Reshaping a nanobody against the terminal helices of frog profilin

A tyrosine near the C-terminus marked the site studied on profilin, an actin-binding protein, here from a neobatrachian frog. It shared a helix with an aspartate, a phenylalanine and a lysine, beside an N-terminal helix bearing asparagines. No binding was measured; all structures and outcomes were computed predictions.

Target sequence: MSWNDYINNFVDGTVCTDAVILSLSPPHGVWAGHSSGNLCSVTAQEITPLISKDRNQLFINGIVLGGVKCSVLRDLWNEDSQQCLDARTKSSDGGTTFNIHMVRTNQAIVILKGGNGIHGGQLSQKCFDTIKYLRGVGY

Starting nanobody: EVQLVESGGGLVQAGESLRLSCAASGSTSGLTMMGWYRQPPGKQREGVAAIFSRGLIGYAESVKGRFAISKANAKNTVYLQMNSLRPEDTAVYYCKVSRGFDEYWGQGTQVTVSS

The predicted pose of the binder on its target:
């Protein structure tokens, strides 16, 4: 079982079109990502604000993932039953924007990008049981 | 509602094998995960193995290479083949299935591995 198998489980081309799994701990190394997407290019510098204690800065400044600017929609990162954050990509030219669902486990951050017209609840439902299983085996 | 019936537990000696089964009945369309958890004596319940609807199979590190999970789709039944059993595998084993946010648990079956 490889981490690429988890990426293939998430990315179906409709609900979820891009995904990445990375270390929750610094230096936030990428374990696997969808090769044709941009999330696999996420950097430690981009992730550092996500895990900070100062959560208000996320709403004020937004976040950057794989070079793509996003606004933060909902921050449940420190909620024990959720441990997630929802964001939406920004468009500089009026193009389509996409929802982002980010979830932490004990060892990993999993980031999913939705297809056109997909909202955060559908992304959460897509990964919930897989993420819960990962937590249950210690990841 | 989904109902789960586990079977196959028992007392065995170290090095022996057991095969657990779990049959799901009721509203079983759209299940996204079927798997096994276990609760060792005096410890918290932990994940063992799972199959997901898109074919992903996961194992806990402590059982990789010894346990194998499989699924009979026509019967909505998941199996856990447990080989080379060790005393530390002693636990109540629970079947779990899920549909997105909804999860269902079996009542558990005892596996005891003596030295």
């Amino acid at each position: 079982m490889s981490w690429n198998d988890y990426i293939n489980n998430f990315v179906d081309g409709t609900v979820c079109t891009d995904a990445v799994i990375l270390s929750l701990s610094p230096p936030h190394g990428v374990w696997a990502g969808h090769s044709s997407g941009n999330l696999c290019s996420v950097t430690a510098q981009e992730i550092t604000p996500l895990i900070s204690k100062d959560r208000n800065q996320l709403f004020i400044n937004g976040i950057v993932l794989g070079g793509v600017k996003c606004s933060v929609l909902r921050d449940l990162w420190n909620e024990d039953s959720q441990q997630c954050l929802d964001a939406r990509t920004k468009s500089s030219d009026g193009g389509t924007t996409f929802n982002i669902h980010m979830v932490r486990t004990n060892q990993a951050i999993v980031i999913l990008k939705g297809g056109n017209g997909i909202h955060g609840g559908q992304l959460s439902q897509k990964c919930f049981d897989t993420i819960k299983y990962l937590r249950g085996v210690g990841y | 509602e989904v109902q789960l019936v586990e079977s196959g537990g028992g007392l065995v000696q170290a090095g022996e094998s057991l095969r657990l089964s779990c049959a799901a009945s009721g509203s079983t369309s759209g299940l996204t995960m079927m798997g096994w958890y276990r609760q060792p004596p005096g410890k918290q319940r932990e994940g063992v193995a799972a199959i997901f609807s898109r074919g992903l199979i996961g194992y806990a590190e402590s059982v990789k290479g010894r346990f194998a999970i499989s699924k009979a789709n026509a019967k909505n039944t998941v199996y856990l083949q447990m080989n080379s059993l060790r005393p530390e595998d002693t636990a109540v084993y629970y079947c779990k299935v899920s549909r997105g946010f909804d999860e269902y648990w079996g009542q558990g079956t005892q596996v005891t591995v003596s030295s």

Both chains were numbered sequentially, without an antibody scheme. The nanobody's CDR1 met profilin's D129, its CDR2 stretched from that tyrosine, Y133, to the N-terminal helix, and its CDR3 lay along target residues S124 to K132. Each mutant carried swaps in the nanobody and was compared with the incumbent, the best design up to that point.

The first mutant combined T32N, A50I and F101Y. T32 had hydrogen-bonded to profilin's D129, A50 had rested against Y133, and F101 against S124, Q125 and F128. This variant was predicted to behave as an improved binder and became the incumbent. N32 bonded to target N9, D129 and T130, I50 stayed against Y133, and Y101 added a hydrogen bond to S124. The richer polar network probably helped, though no swap could be credited individually.

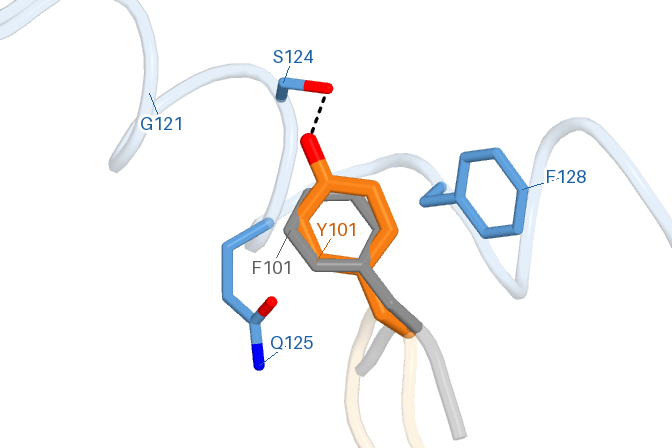
F101Y beside profilin's S124, Q125 and F128, with the old side chain gray, the new one orange and target residues blue. Here and below, any dashes link polar atoms that lie close in one sampled model; the discussion ignores those that don't recur across predictions.

N32L replaced the amide bonded to profilin's N9, D129 and T130 with a hydrocarbon of similar size. Grafting it onto the incumbent greatly loosened the predicted grip. No reliable binding pose emerged, presumably because leucine could not satisfy these polar partners.

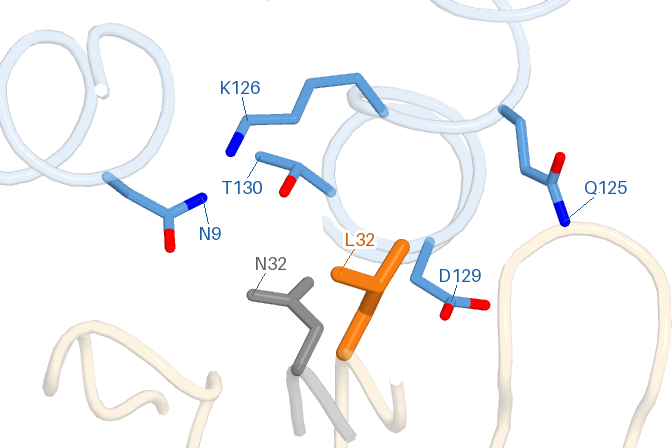
N32L with target N9, D129 and T130.

L56P altered a CDR2 leucine that lay against profilin's M1 and D5. Relative to the incumbent, it made a better predicted binder, and it was kept. P56 nestled against target D5, Y6 and N9, while the nanobody's S53 and the backbone of its R54 gained hydrogen bonds to N9. Proline restricts backbone rotation and may have held the loop in a shape suited to this helix.

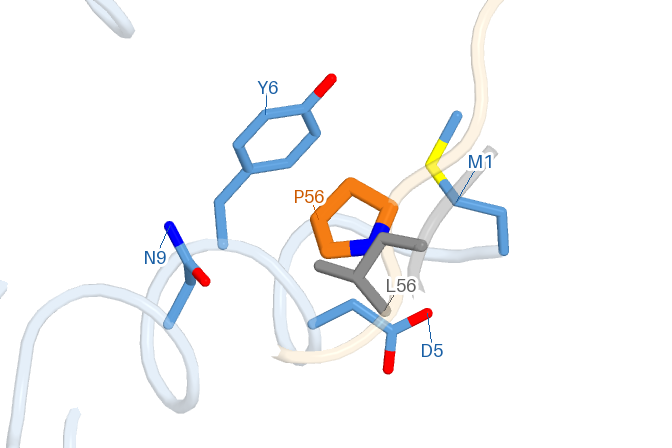
L56P with target M1, D5, Y6 and N9.

I50V, G100R and Y101D came together. I50 had touched profilin's Y133, the G100 backbone had bonded to D129, and Y101 had engaged S124, Q125 and F128. The mutant was expected to bind much more loosely. It adopted another pose, with V50 on target F59 and I60, R100 paired with D86 but near the like-charged R74, and D101 by H119 and G120. The cause of the move could not be assigned to one swap.

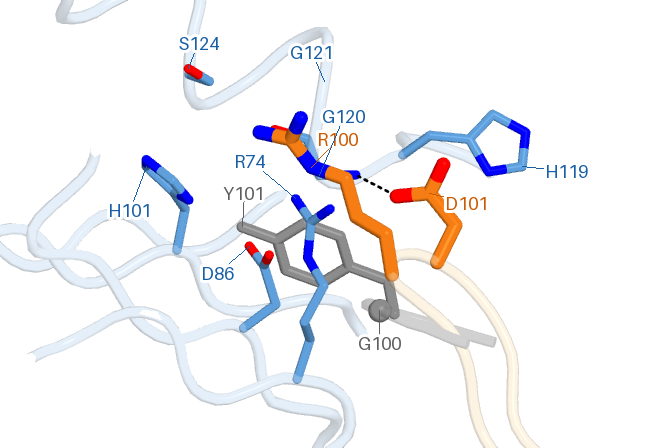
Y101D and G100R near target R74, D86, H119 and G120, with the old binder laid onto the new pose.

G58T and S98G changed a glycine that only grazed profilin's Y133 and a serine hydrogen-bonded to D129. In the model, this variant behaved as a compromised binder. T58 gained a bond to Y133 and contact with target M1, but G98 scarcely reached D129. Losing the serine hydroxyl may have outweighed the gains, although the swaps were not separated.

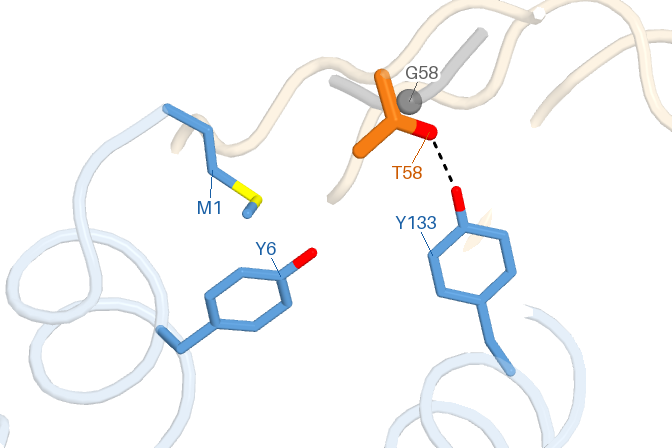
G58T with target M1, Y6 and Y133.

F52L and R54E altered a ring seated among profilin's Y6, T130 and Y133 and an arginine that lay along N8 and N9, bonding to the backbone of N8 and V11. Grafting the pair onto the incumbent loosened its predicted grip. The pose changed, leaving L52 on target F59 and E54 without a lasting partner. Either the lost ring or the reversed charge could have been responsible.

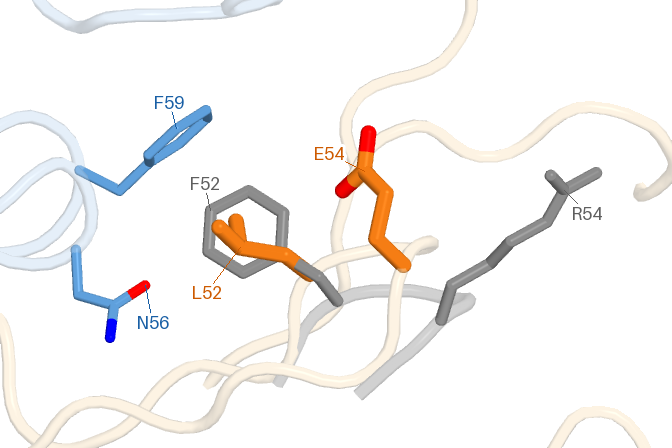
F52L and R54E with target N56 and F59, the old binder laid onto the new pose.

G58P placed a proline where glycine had brushed profilin's Y133. Relative to the incumbent, this made a far poorer predicted binder, with no dependable pose. So slight a contact explained little; proline may instead have distorted the nanobody's backbone.

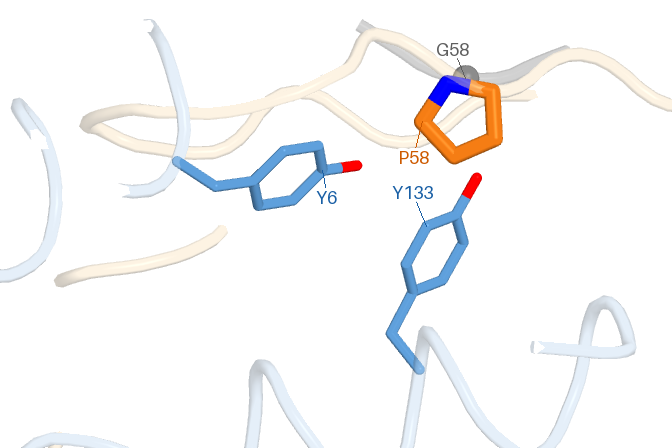
G58P near target Y6 and Y133, laid onto the earlier design's pose.

The next mutant carried M33I, R54Y and Y101S. M33 had leaned on profilin's Y133, R54 had held the stretch from N8 to V11, and Y101 had covered S124, Q125 and F128. Predicted binding was much looser. The complex could not be placed with confidence, and with every CDR altered, the blame could not be divided.

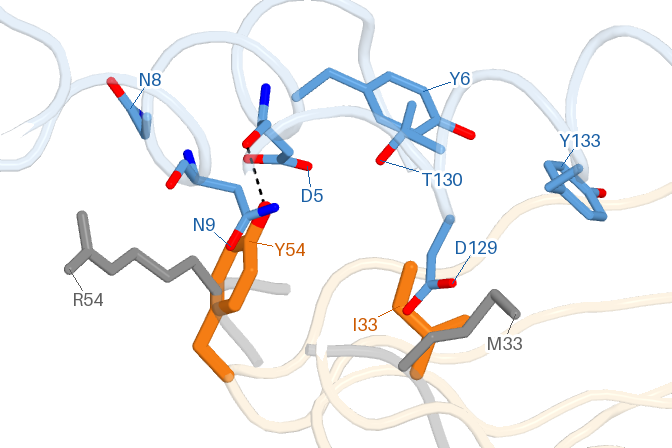
R54Y and M33I with target N8, N9, D129 and Y133.

R54Y alone removed the arginine that bonded to profilin's backbone at N8 and V11. The variant was predicted to be a severely compromised binder. It too lacked a credible pose, so this swap could have sufficed to undo the preceding mutant. Backbone carbonyls suit arginine's flexible, positively charged hydrogen-bond donor, which a rigid phenol probably could not imitate.

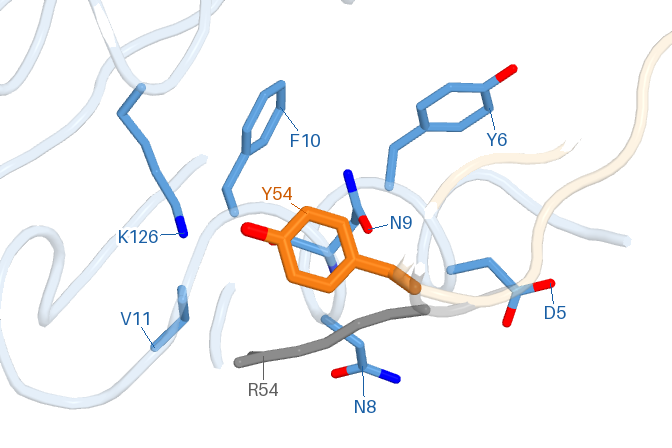
R54Y near target N8, N9 and V11, laid onto the earlier design's pose.

F52Y added a hydroxyl to the ring lying among profilin's Y6, T130 and Y133. Introducing it greatly weakened the modelled grip. Y52 bonded to target T130 and touched M1, Y6 and N9, but left Y133, while the nanobody's N32 lost its bonds to N9 and T130. The new hydrogen bond apparently came at the expense of a more valuable network.

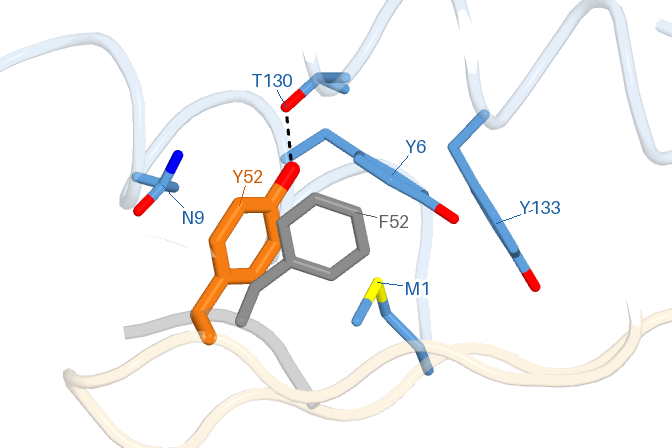
F52Y with target Y6, N9, T130 and Y133.

N32Q lengthened by one methylene the side chain bridging profilin's N9, D129 and T130. Against the incumbent, it made a much poorer predicted binder, without a trustworthy pose. Since leucine had also fared badly, the position seemed to require both polarity and a short reach.

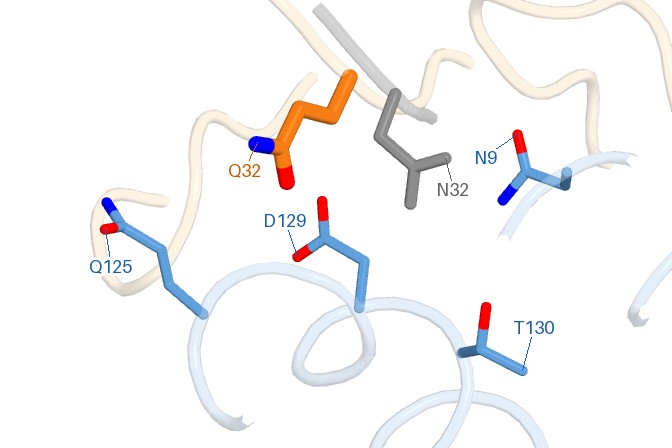
N32Q with target N9, D129 and T130.

S98D put a carboxylate in place of the hydroxyl bonded to profilin's D129. This mutant was computed to bind far more loosely. No convincing complex formed, plausibly because a hydrogen-bond donor had given way to a charge that repelled D129.

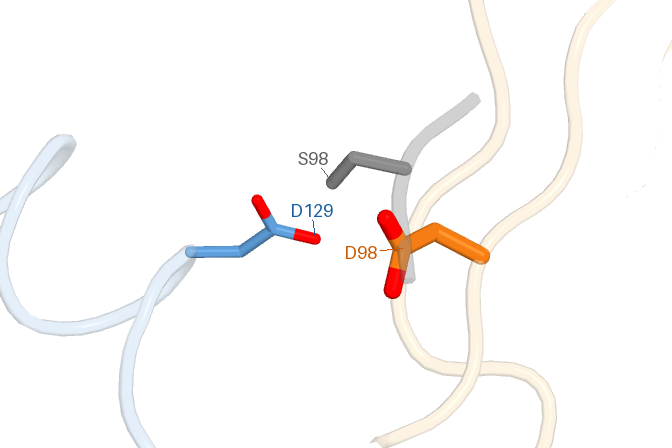
S98D with target D129.

Y101R and D102Q changed adjacent CDR3 residues. Y101 had bonded to profilin's S124 and lain over Q125 and F128, whereas D102 hardly met Q125. The variant behaved as an improved binder in the prediction and became the incumbent. R101 preserved the S124 bond and the F128 contact, and Q102 bonded to target Q125, although the nanobody's R54 lost its bond to V11. The added bond or the removal of negative charge near D129 may have helped.

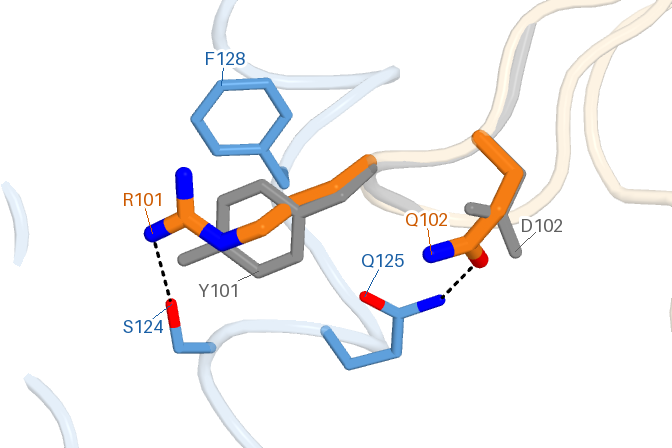
Y101R and D102Q with target S124, Q125 and F128.

F52L, G100E and E103D affected, respectively, the ring against profilin's Y6, T130 and Y133, a backbone bond to D129, and a salt bridge with K132. Grafting them onto the incumbent sharply loosened its predicted grip. No pose was well supported. Reduced packing, an acid near D129 and a shorter reach toward K132 were all possible causes.

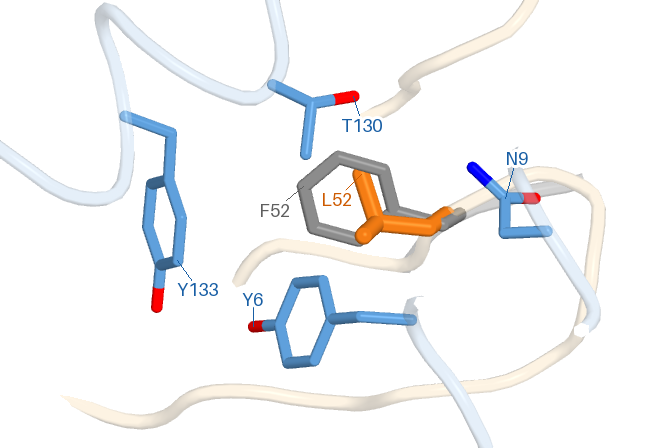
F52L near target Y6, T130 and Y133, laid onto the earlier design's pose.

F52H, S53L and R54Y rewrote the CDR2 stretch in which F52 met profilin's Y6, T130 and Y133, S53 bonded to N9, and R54 held N8 and N9. The result was a far poorer predicted binder than the incumbent, with no settled pose. R54Y had already been damaging alone, so little could be inferred about its companions.

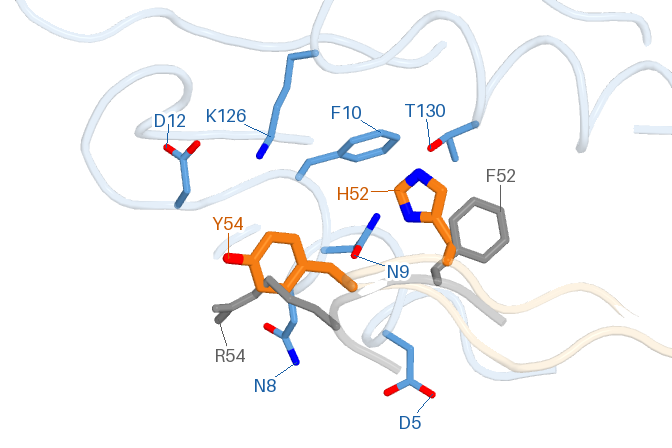
F52H and R54Y near target N8, N9 and T130, laid onto the earlier design's pose.

F52H by itself set a smaller, polar ring among profilin's Y6, T130 and Y133. Binding was predicted to be much looser, and the pose was again uncertain. Together with the tyrosine result, this suggested that aromaticity was insufficient and that phenylalanine's size and nonpolar surface mattered.

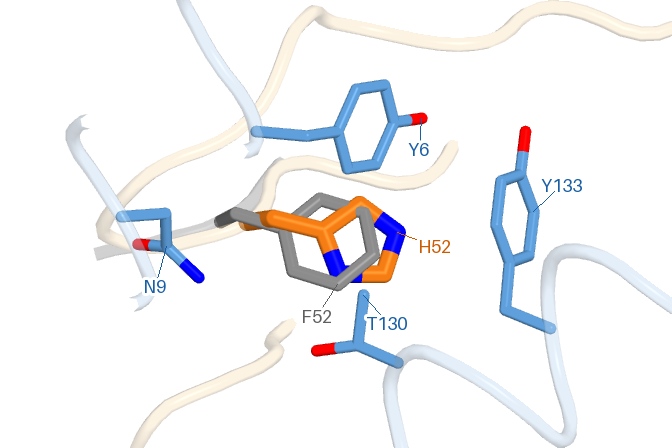
F52H near target Y6, T130 and Y133, laid onto the earlier design's pose.

R54F, G58V and G100A replaced the arginine on profilin's N8 and N9, the glycine skimming Y133, and the glycine bonded through its backbone to D129. The modelled variant was a badly compromised binder and found no reliable pose. Phenylalanine could not supply arginine's side-chain hydrogen bonds, though crowding at either former glycine might also have contributed.

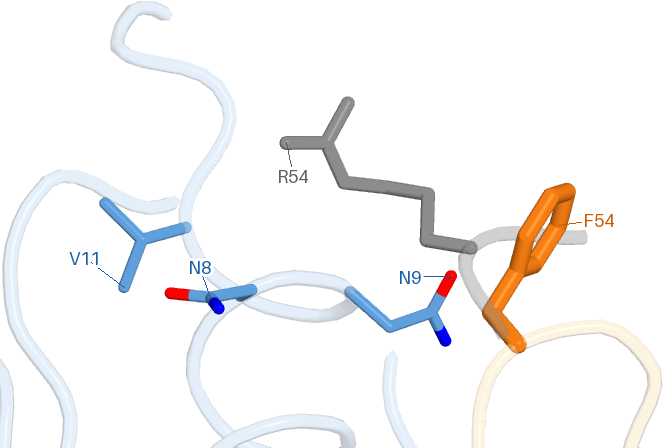
R54F with target N8, N9 and V11.

R101F restored the starting residue where arginine had bonded to profilin's S124 and rested on F128. This swap loosened the incumbent's predicted grip. F101 lay against target S124, Q125 and F128 and retained the backbone bond to Q125, but could not bond to S124. Packing alone therefore seemed less effective than packing combined with a polar tip.

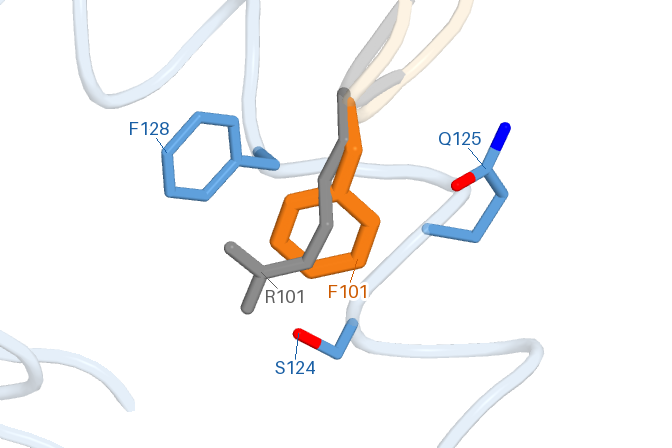
R101F with target S124, Q125 and F128.

The best design overall carried T32N, A50I, L56P, F101R and D102Q. It was predicted to bind far better than the starting nanobody, with a confidently modelled interface.

Final nanobody: EVQLVESGGGLVQAGESLRLSCAASGSTSGLNMMGWYRQPPGKQREGVAIIFSRGPIGYAESVKGRFAISKANAKNTVYLQMNSLRPEDTAVYYCKVSRGRQEYWGQGTQVTVSS

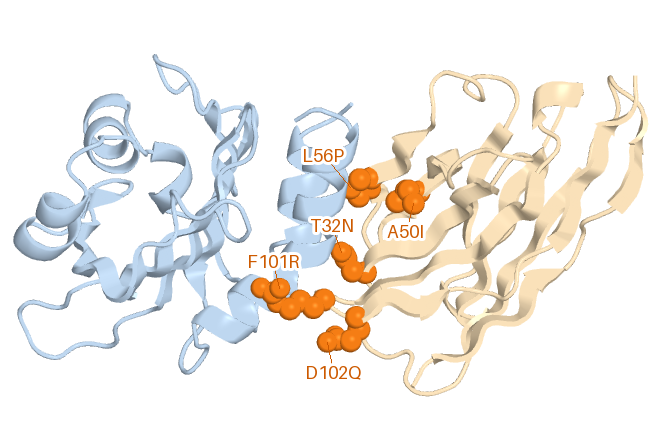
The final complex, with profilin pale blue, the nanobody pale orange and side chains differing from the start as orange spheres.

The predictions favored short polar side chains around profilin's D129: asparagine at binder position 32, also reaching N9 and T130, and serine at 98. They favored nonpolar cover for target Y133, with phenylalanine at 52 accompanied by M33 and I50. Along profilin's N-terminal helix, they preferred arginine at binder position 54 and proline at 56, with S53 bonding to N9. In CDR3, they favored a long residue at 101 that could both rest on target F128 and bond to S124, while the nanobody's Q102 met Q125 and its E103 paired with K132.

The changes to avoid, by the same predictions, were an acid facing profilin's D129, a longer or nonpolar residue at binder position 32, a polar ring at 52, an aromatic at 54 and proline at 58. No mutant that replaced the nanobody's G58 or G100 improved, though most carried other swaps as well.